Client: The target is a PqqD family protein from Eubacterium: MKIKEGFILRKVGGSNVIVPTGNETNEFNGMITTNDTGAFIFEKLQSGMNSDEIVKTITEEFEIDSETATKDVEKFIEKMKDANIFE

The starting nanobody, numbered sequentially, is: QVQLQESGGGLVQAGGSLKLSCTASGLTVSSADMGWFRQIARKKREFVASITRGGGLTNYLDSVKGRFIISRDDAKNTLYLQMNSLKPEDTAVYYCAADNDPLGIVIYGKMKYWGQGTQVTVSS

Predicted starting complex, target first:
């Protein structure tokens, strides 16, 4: 499961924004906002990490237990499938 | 049930102003990401403006930046779009949209809740 290369993460005014890159005139239809946890998950998915590895990394980086991290990763992946950002 | 009701549309001459309102029920606007979208006849619906929950980050379509101002009134549970210096090109049906995803993950092309739309017509 791998994110398309045409998406970038930016931090703007304390918010995390995932935007498509390319020649499209209205890129905001593909815009995704997310919290810091979601931004972290996005970066790890983009680097090719699997969900189990991401859950472990999240528990080390954030004050989130393993059960909550698993649910957050699963929900994030589900949302990204809806946005068609996976290859 | 969540409902979003737009009002304030109408006919205005070019260079004029309108203020759109979107009153929410079943959803607290301060706890949701909110946005305005428009559909110009025979074109895809396009993003106009957004305001995030909590932090209040605003984003605007480039062609409306400096002319349109998104805001919200938490006490009235209402989202606004102040539209100034209107052009004929701004003629569209304007939709209020909201997404209160508990994880704060919002896909702006697929927001969870939508209003019925209000027509804005700008004549020359």
């Amino acid at each position: 499961m791998k994110i398309k290369e045409g998406f970038i993460l930016r931090k703007v005014g304390g918010s995390n924004v995932i935007v498509p890159t390319g020649n499209e005139t209205n890129e905001f239809n593909g815009m995704i906002t997310t919290n810091d946890t979601g931004a972290f998950i996005f970066e790890k998915l983009q680097s090719g990490m699997n969900s189990d590895e991401i859950v472990k990394t999240i528990t080390e980086e954030f004050e989130i237990d393993s059960e909550t991290a698993t649910k957050d990763v699963e929900k994030f992946i589900e949302k990204m499938k809806d946005a068609n950002i996976f290859e | 049930q969540v409902q979003l009701q737009e009002s304030g549309g109408g006919l205005v001459q070019a260079g004029g102003s309108l203020k759109l309102s979107c009153t929410a029920s079943g959803l607290t606007v301060s706890s949701a990401d909110m946005g305005w979208f428009r559909q110009i006849a025979r074109k895809k619906r396009e993003f106009v403006a957004s305001i995030t929950r909590g932090g209040g980050l605003t984003n605007y379509l480039d062609s409306v930046k400096g002319r349109f101002i998104i805001s919200r009134d938490d006490a009235k549970n209402t989202l606004y779009l102040q539209m100034n210096s209107l052009k004929p090109e701004d003629t569209a049906v304007y939709y209020c949209a909201a997404d209160n995803d508990p994880l704060g993950i919002v896909i702006y092309g697929k927001m969870k809740y939508w209003g019925q739309g209000t027509q804005v017509t700008v004549s020359s």

Consultant: All structures and outcomes here are model predictions, untested by experiment.

Client: Give me a call on S50H with I105V: keep, cut, or indifferent?

Consultant: Indifferent; predicted binding is about flat, so the start remains the incumbent. In CDR2, S50 only grazes target M31, whereas histidine rests against T33. In CDR3, V105 retains isoleucine's packing on target F76 and K79 and adds a backbone hydrogen bond to K79. Gains elsewhere may be offset by losses, including binder D33's hydrogen bond to target T33.

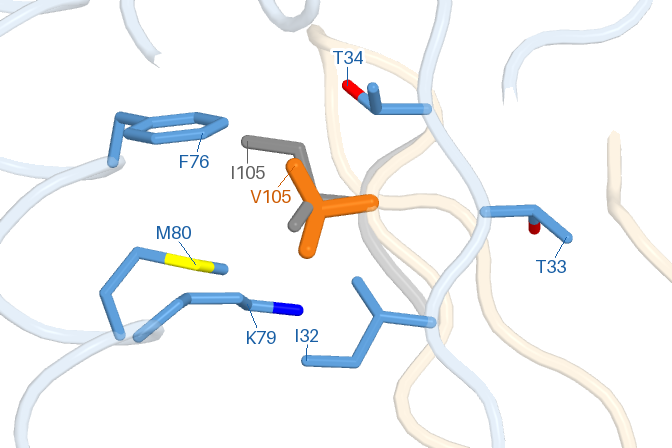
I105V near target F76 and K79, with the old side chain gray, the new one orange and target residues blue. Only one of the repeated predictions is pictured each time, with dashes for its possible hydrogen bonds; the discussion ignores those that don't recur across predictions.

Client: Do L57I and Y108L compromise binding relative to the incumbent?

Consultant: Yes, severely, in the prediction. L57 in CDR2 lies against target V12 and S15, while Y108 in CDR3 covers M31 and T33. The mutant has no reliable pose. Losing the aromatic ring could matter, but so could the altered branching at 57.

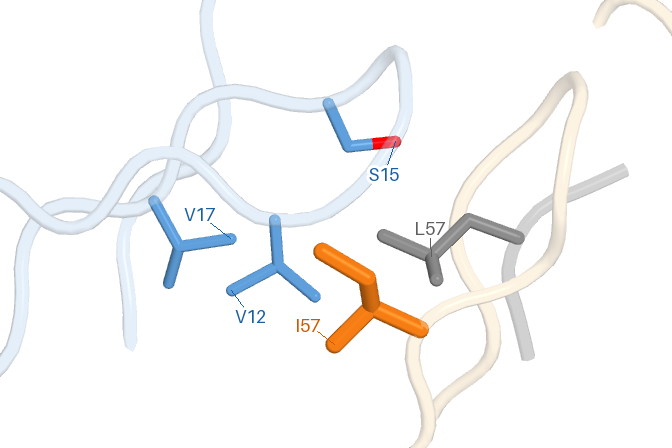
L57I near target V12, S15 and V17.

Client: Do S50R and Y108F do anything to binding at all?

Consultant: Yes, they are predicted to weaken it. Arginine puts a long, charged chain where serine hardly reaches target M31, and phenylalanine removes the hydroxyl from the ring covering M31 and T33. With the docking uncertain, I can't separate their effects.

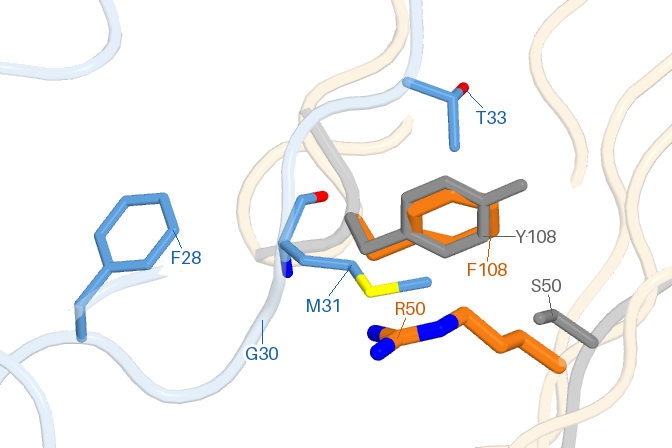
S50R and Y108F near target F28, M31 and T33.

Client: Keep, cut, or indifferent on L103F with V106Y?

Consultant: Cut; modelled binding is far worse. Both sit in CDR3, where the backbone of L103 bonds to target N35 and that of V106 to T33. No convincing complex emerges, perhaps because a larger ring at either site crowds those close contacts.

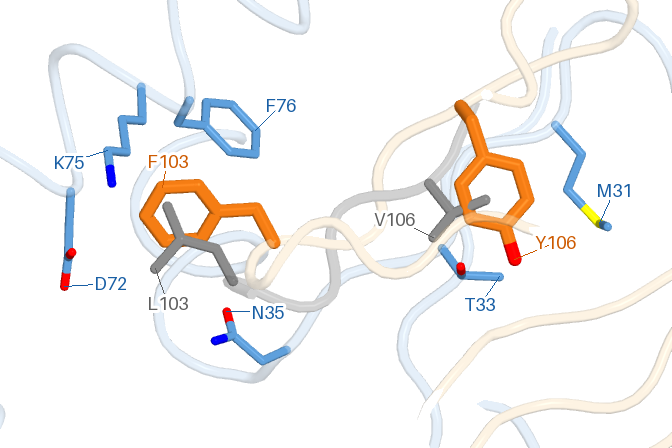
L103F and V106Y laid onto the earlier design's pose, near target M31, T33, N35 and K75.

Client: Does L103I alone compromise binding?

Consultant: Yes, predicted binding drops. Leucine leans on target K75 while its backbone bonds to N35. Isoleucine is the same size but branches nearer the backbone, so shape may matter here, though its placement is too uncertain to confirm that.

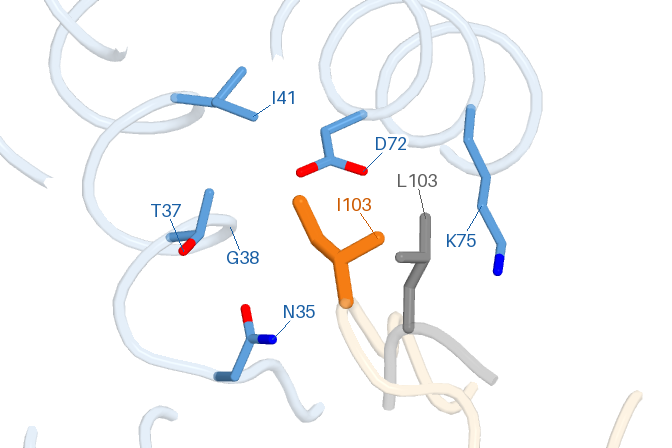
L103I near target N35, T37, D72 and K75.

Client: Does D101Y do anything?

Consultant: Yes, it strengthens predicted binding and gives a new incumbent. This CDR3 aspartate forms a salt bridge with K79 on the target's helix. Tyrosine instead lies against K75 and K79 and hydrogen-bonds to the K75 backbone. Lysine's long hydrocarbon stem suits a ring, which plausibly explains the gain. Binder L103 also gains backbone bonds to target T34 and N35, and packing on T37.

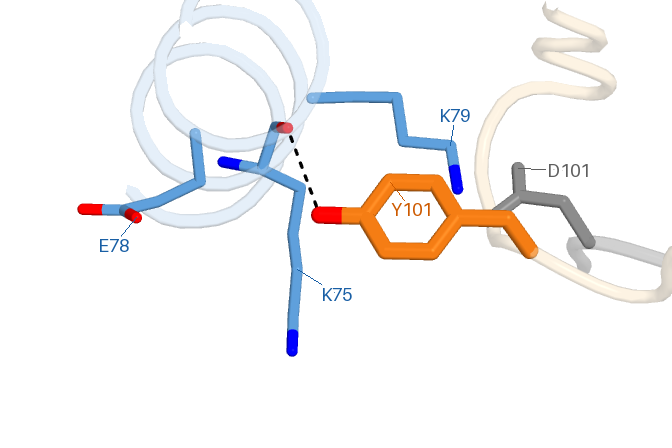
D101Y near target K75, E78 and K79.

Client: What's your call on P102L?

Consultant: Cut; expected binding falls sharply, with no dependable pose. P102 only brushes target K75, so direct contact explains little. Proline's rigidity may hold CDR3 in shape for its neighbours.

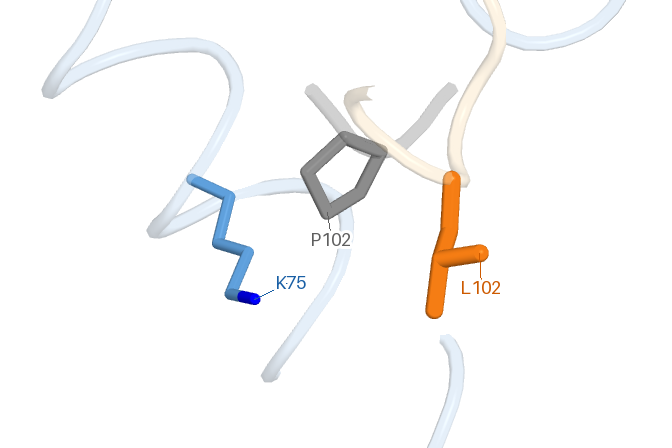
P102L beside target K75.

Client: Do L103W and K110S compromise binding?

Consultant: Yes, the prediction is much worse. Binder L103 now nestles among target T37, D72 and F76, where tryptophan may be too large. Serine is probably too short to replace the hydrogen bond from K110, in CDR3, to the target's D82 backbone. The mutant can't be placed reliably, and either could be responsible.

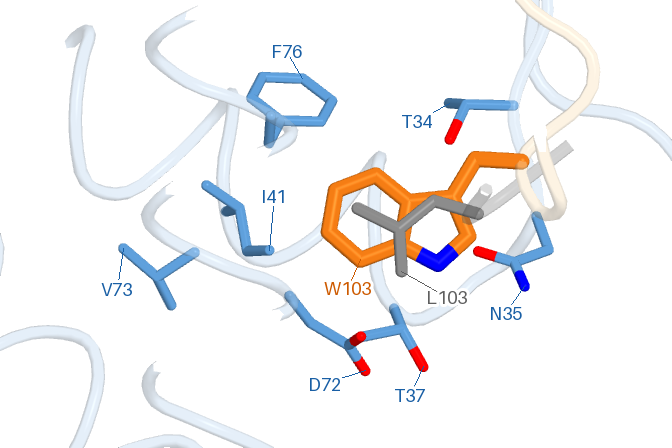
L103W near target N35, T37, D72 and F76.

Client: Do D99T and Y101F have any effect?

Consultant: Yes, they greatly weaken modelled binding. In the incumbent, D99 in CDR3 makes a salt bridge with target K79, and Y101 bonds to the K75 backbone. The pair removes both the charge and the ring's hydroxyl, and leaves no trustworthy pose to show which matters more.

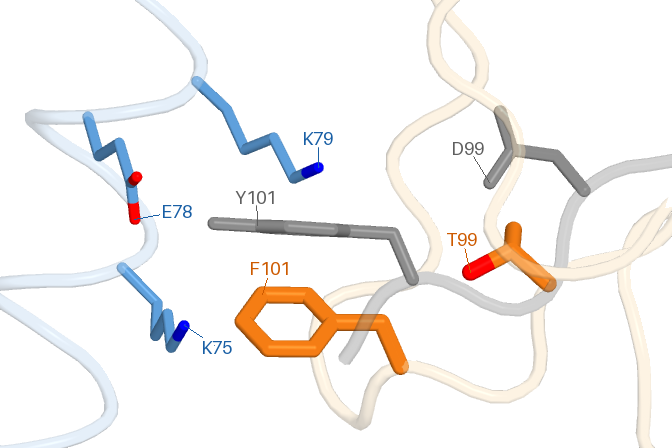
D99T and Y101F near target K75, E78 and K79.

Client: Give me a call on I105V with Y108W.

Consultant: Keep; predicted binding improves, and this becomes the incumbent. V105 still meets target F76 and K79 and now touches T34. W108 preserves the packing and backbone bond with M31, and hydrogen-bonds to T33 where tyrosine packed against it. A broad ring with a hydrogen-bond donor seems suited to that methionine and threonine, but neither mutation is tried alone, so the credit stays with the pair.

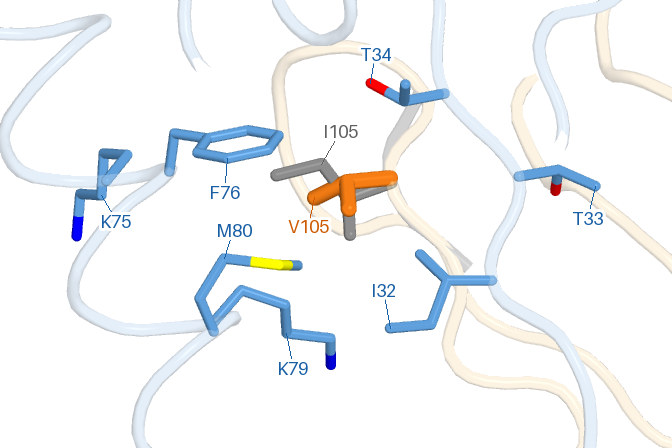
I105V near target T34, F76 and K79.

Client: Do W108L and G109R compromise binding?

Consultant: Yes, heavily, according to the model, which finds no firm pose. Leucine cannot supply tryptophan's side-chain hydrogen bond to target T33. G109 in CDR3 scarcely touches target G30, but arginine could crowd the loop or restrict its bend. Both designs with L108 fare badly, though each carries another mutation.

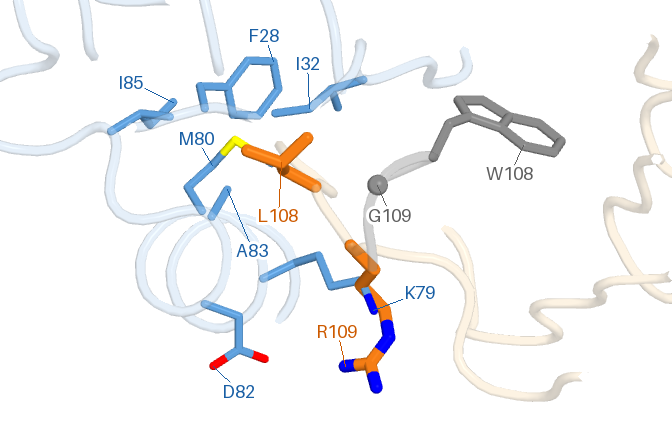
W108L and G109R laid onto the earlier design's pose, near target F28, I32 and D82.

Client: Does I107L do anything at all?

Consultant: Not really; it is predicted to be neutral, so I107 stays. Either side chain at this CDR3 position contacts target I32, K79, D82 and A83, suggesting that the patch accepts both hydrophobic shapes. Added contacts elsewhere with target F28 bring no clear benefit.

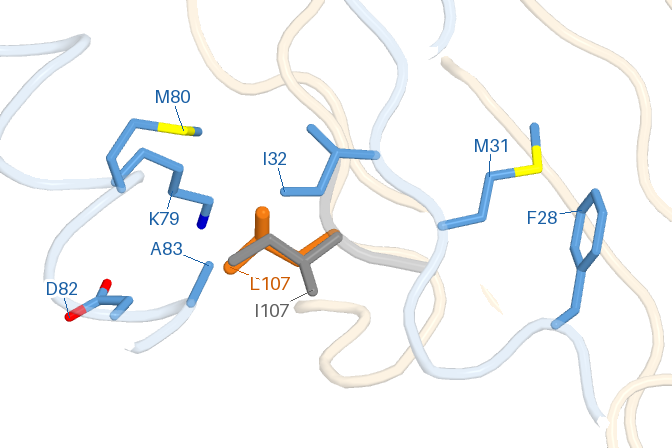
I107L near target I32, K79, D82 and A83.

Client: Keep, cut, or indifferent on Y101I?

Consultant: Cut; computed binding is far worse. The incumbent's tyrosine lies along target K75 and K79 and hydrogen-bonds to E78 as well as the K75 backbone. Isoleucine offers neither a flat ring nor a polar tip, and yields no credible docking. Hydrophobicity alone appears insufficient.

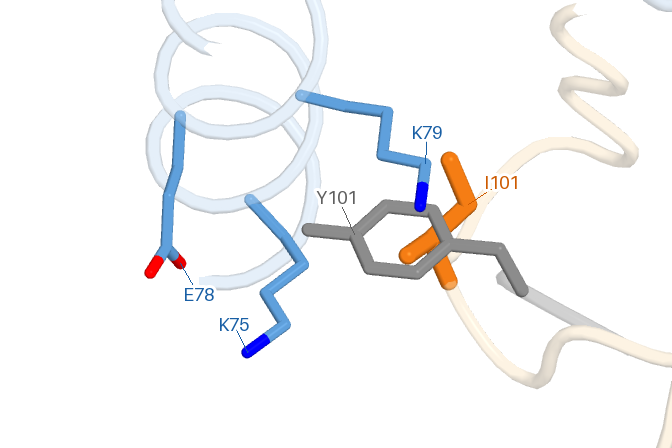
Y101I near target K75, E78 and K79.

Client: Does going back with Y101D compromise binding?

Consultant: Yes, predicted binding declines. Aspartate regains its salt bridge with target K79 but gives up K75 and E78. Binder D99 loses its own bridge to K79, perhaps because the acids compete, and L103 loses backbone bonds to target T34 and N35.

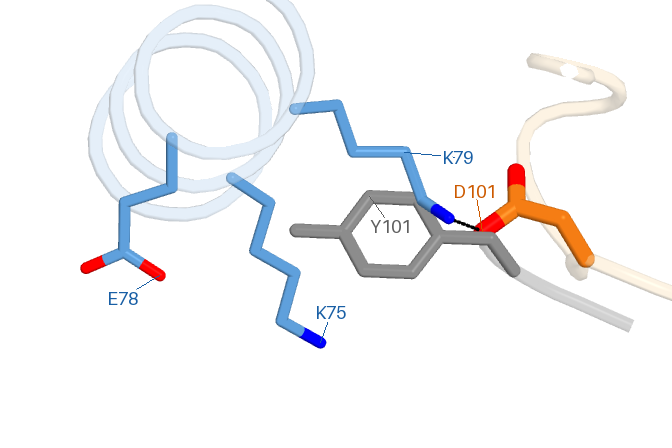
Y101D near target K75, E78 and K79.

Client: Does V106T do anything to binding?

Consultant: Yes, it strengthens it in the model, making a new incumbent. Both residues pair backbone to backbone with T33 on the target's strand, and T52 in the binder's CDR2 now touches T33 too. Threonine keeps valine's strand-friendly branching and may suit polar surroundings better, but the contacts don't fully explain the gain.

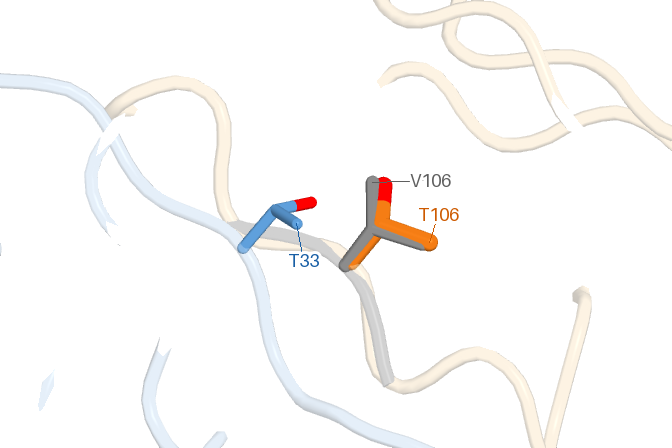
V106T beside target T33.

Client: And your call on Y101D with T106 in place?

Consultant: Cut; predicted binding is far worse. Aspartate again bridges to target K79 at the expense of K75 and E78, and the same D99 and L103 bonds disappear. The contacts don't show why the penalty is larger here.

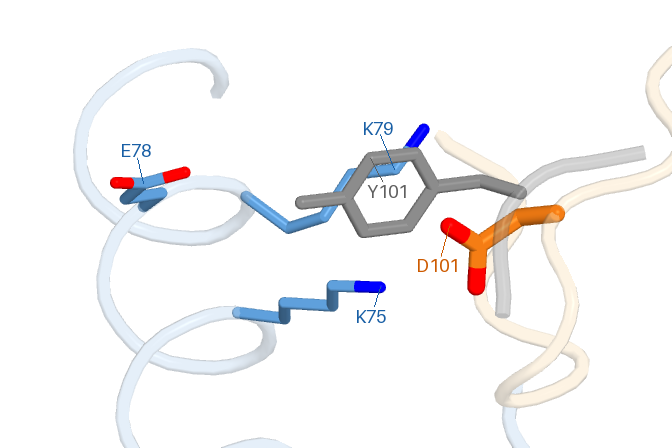
Y101D near target K75, E78 and K79.

Client: Which design is best overall?

Consultant: The one carrying D101Y, I105V, V106T and Y108W. It has a confidently modelled interface and is predicted to bind far better than the start: QVQLQESGGGLVQAGGSLKLSCTASGLTVSSADMGWFRQIARKKREFVASITRGGGLTNYLDSVKGRFIISRDDAKNTLYLQMNSLKPEDTAVYYCAADNYPLGVTIWGKMKYWGQGTQVTVSS

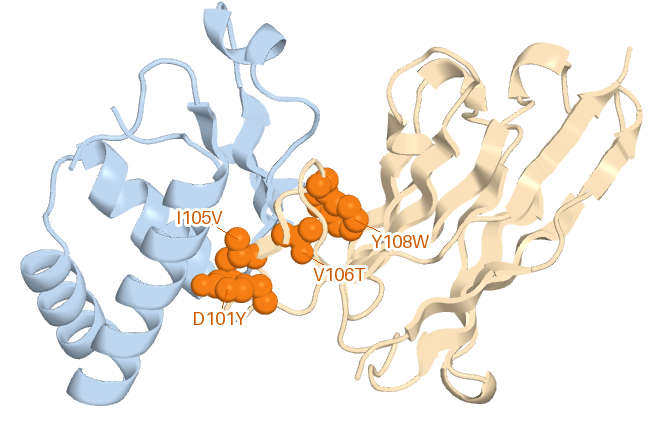
The whole final complex, with the target pale blue, the binder pale orange and side chains that differ from the start as orange spheres.

Client: So what does this target want from a binder?

Consultant: The predictions favor a CDR3 that bonds through its backbone to the target's M31 to N35 stretch while covering the helix around K75, F76 and K79. On the binder, they favor tyrosine at 101 for packing and hydrogen bonding, proline at 102, leucine at 103 and threonine at 106. Valine at 105 and tryptophan at 108 are favored as a pair, and 107 takes isoleucine or leucine. The best design also retains D99 against target K79, K110 against D82, and L57 against V12 and S15.

The predictions argue against aspartate or isoleucine at 101, leucine at 102 and isoleucine at 103. Large rings at 103 or 106, leucine at 108 and arginine at 50 or 109 also look risky, though that evidence comes only from paired mutations.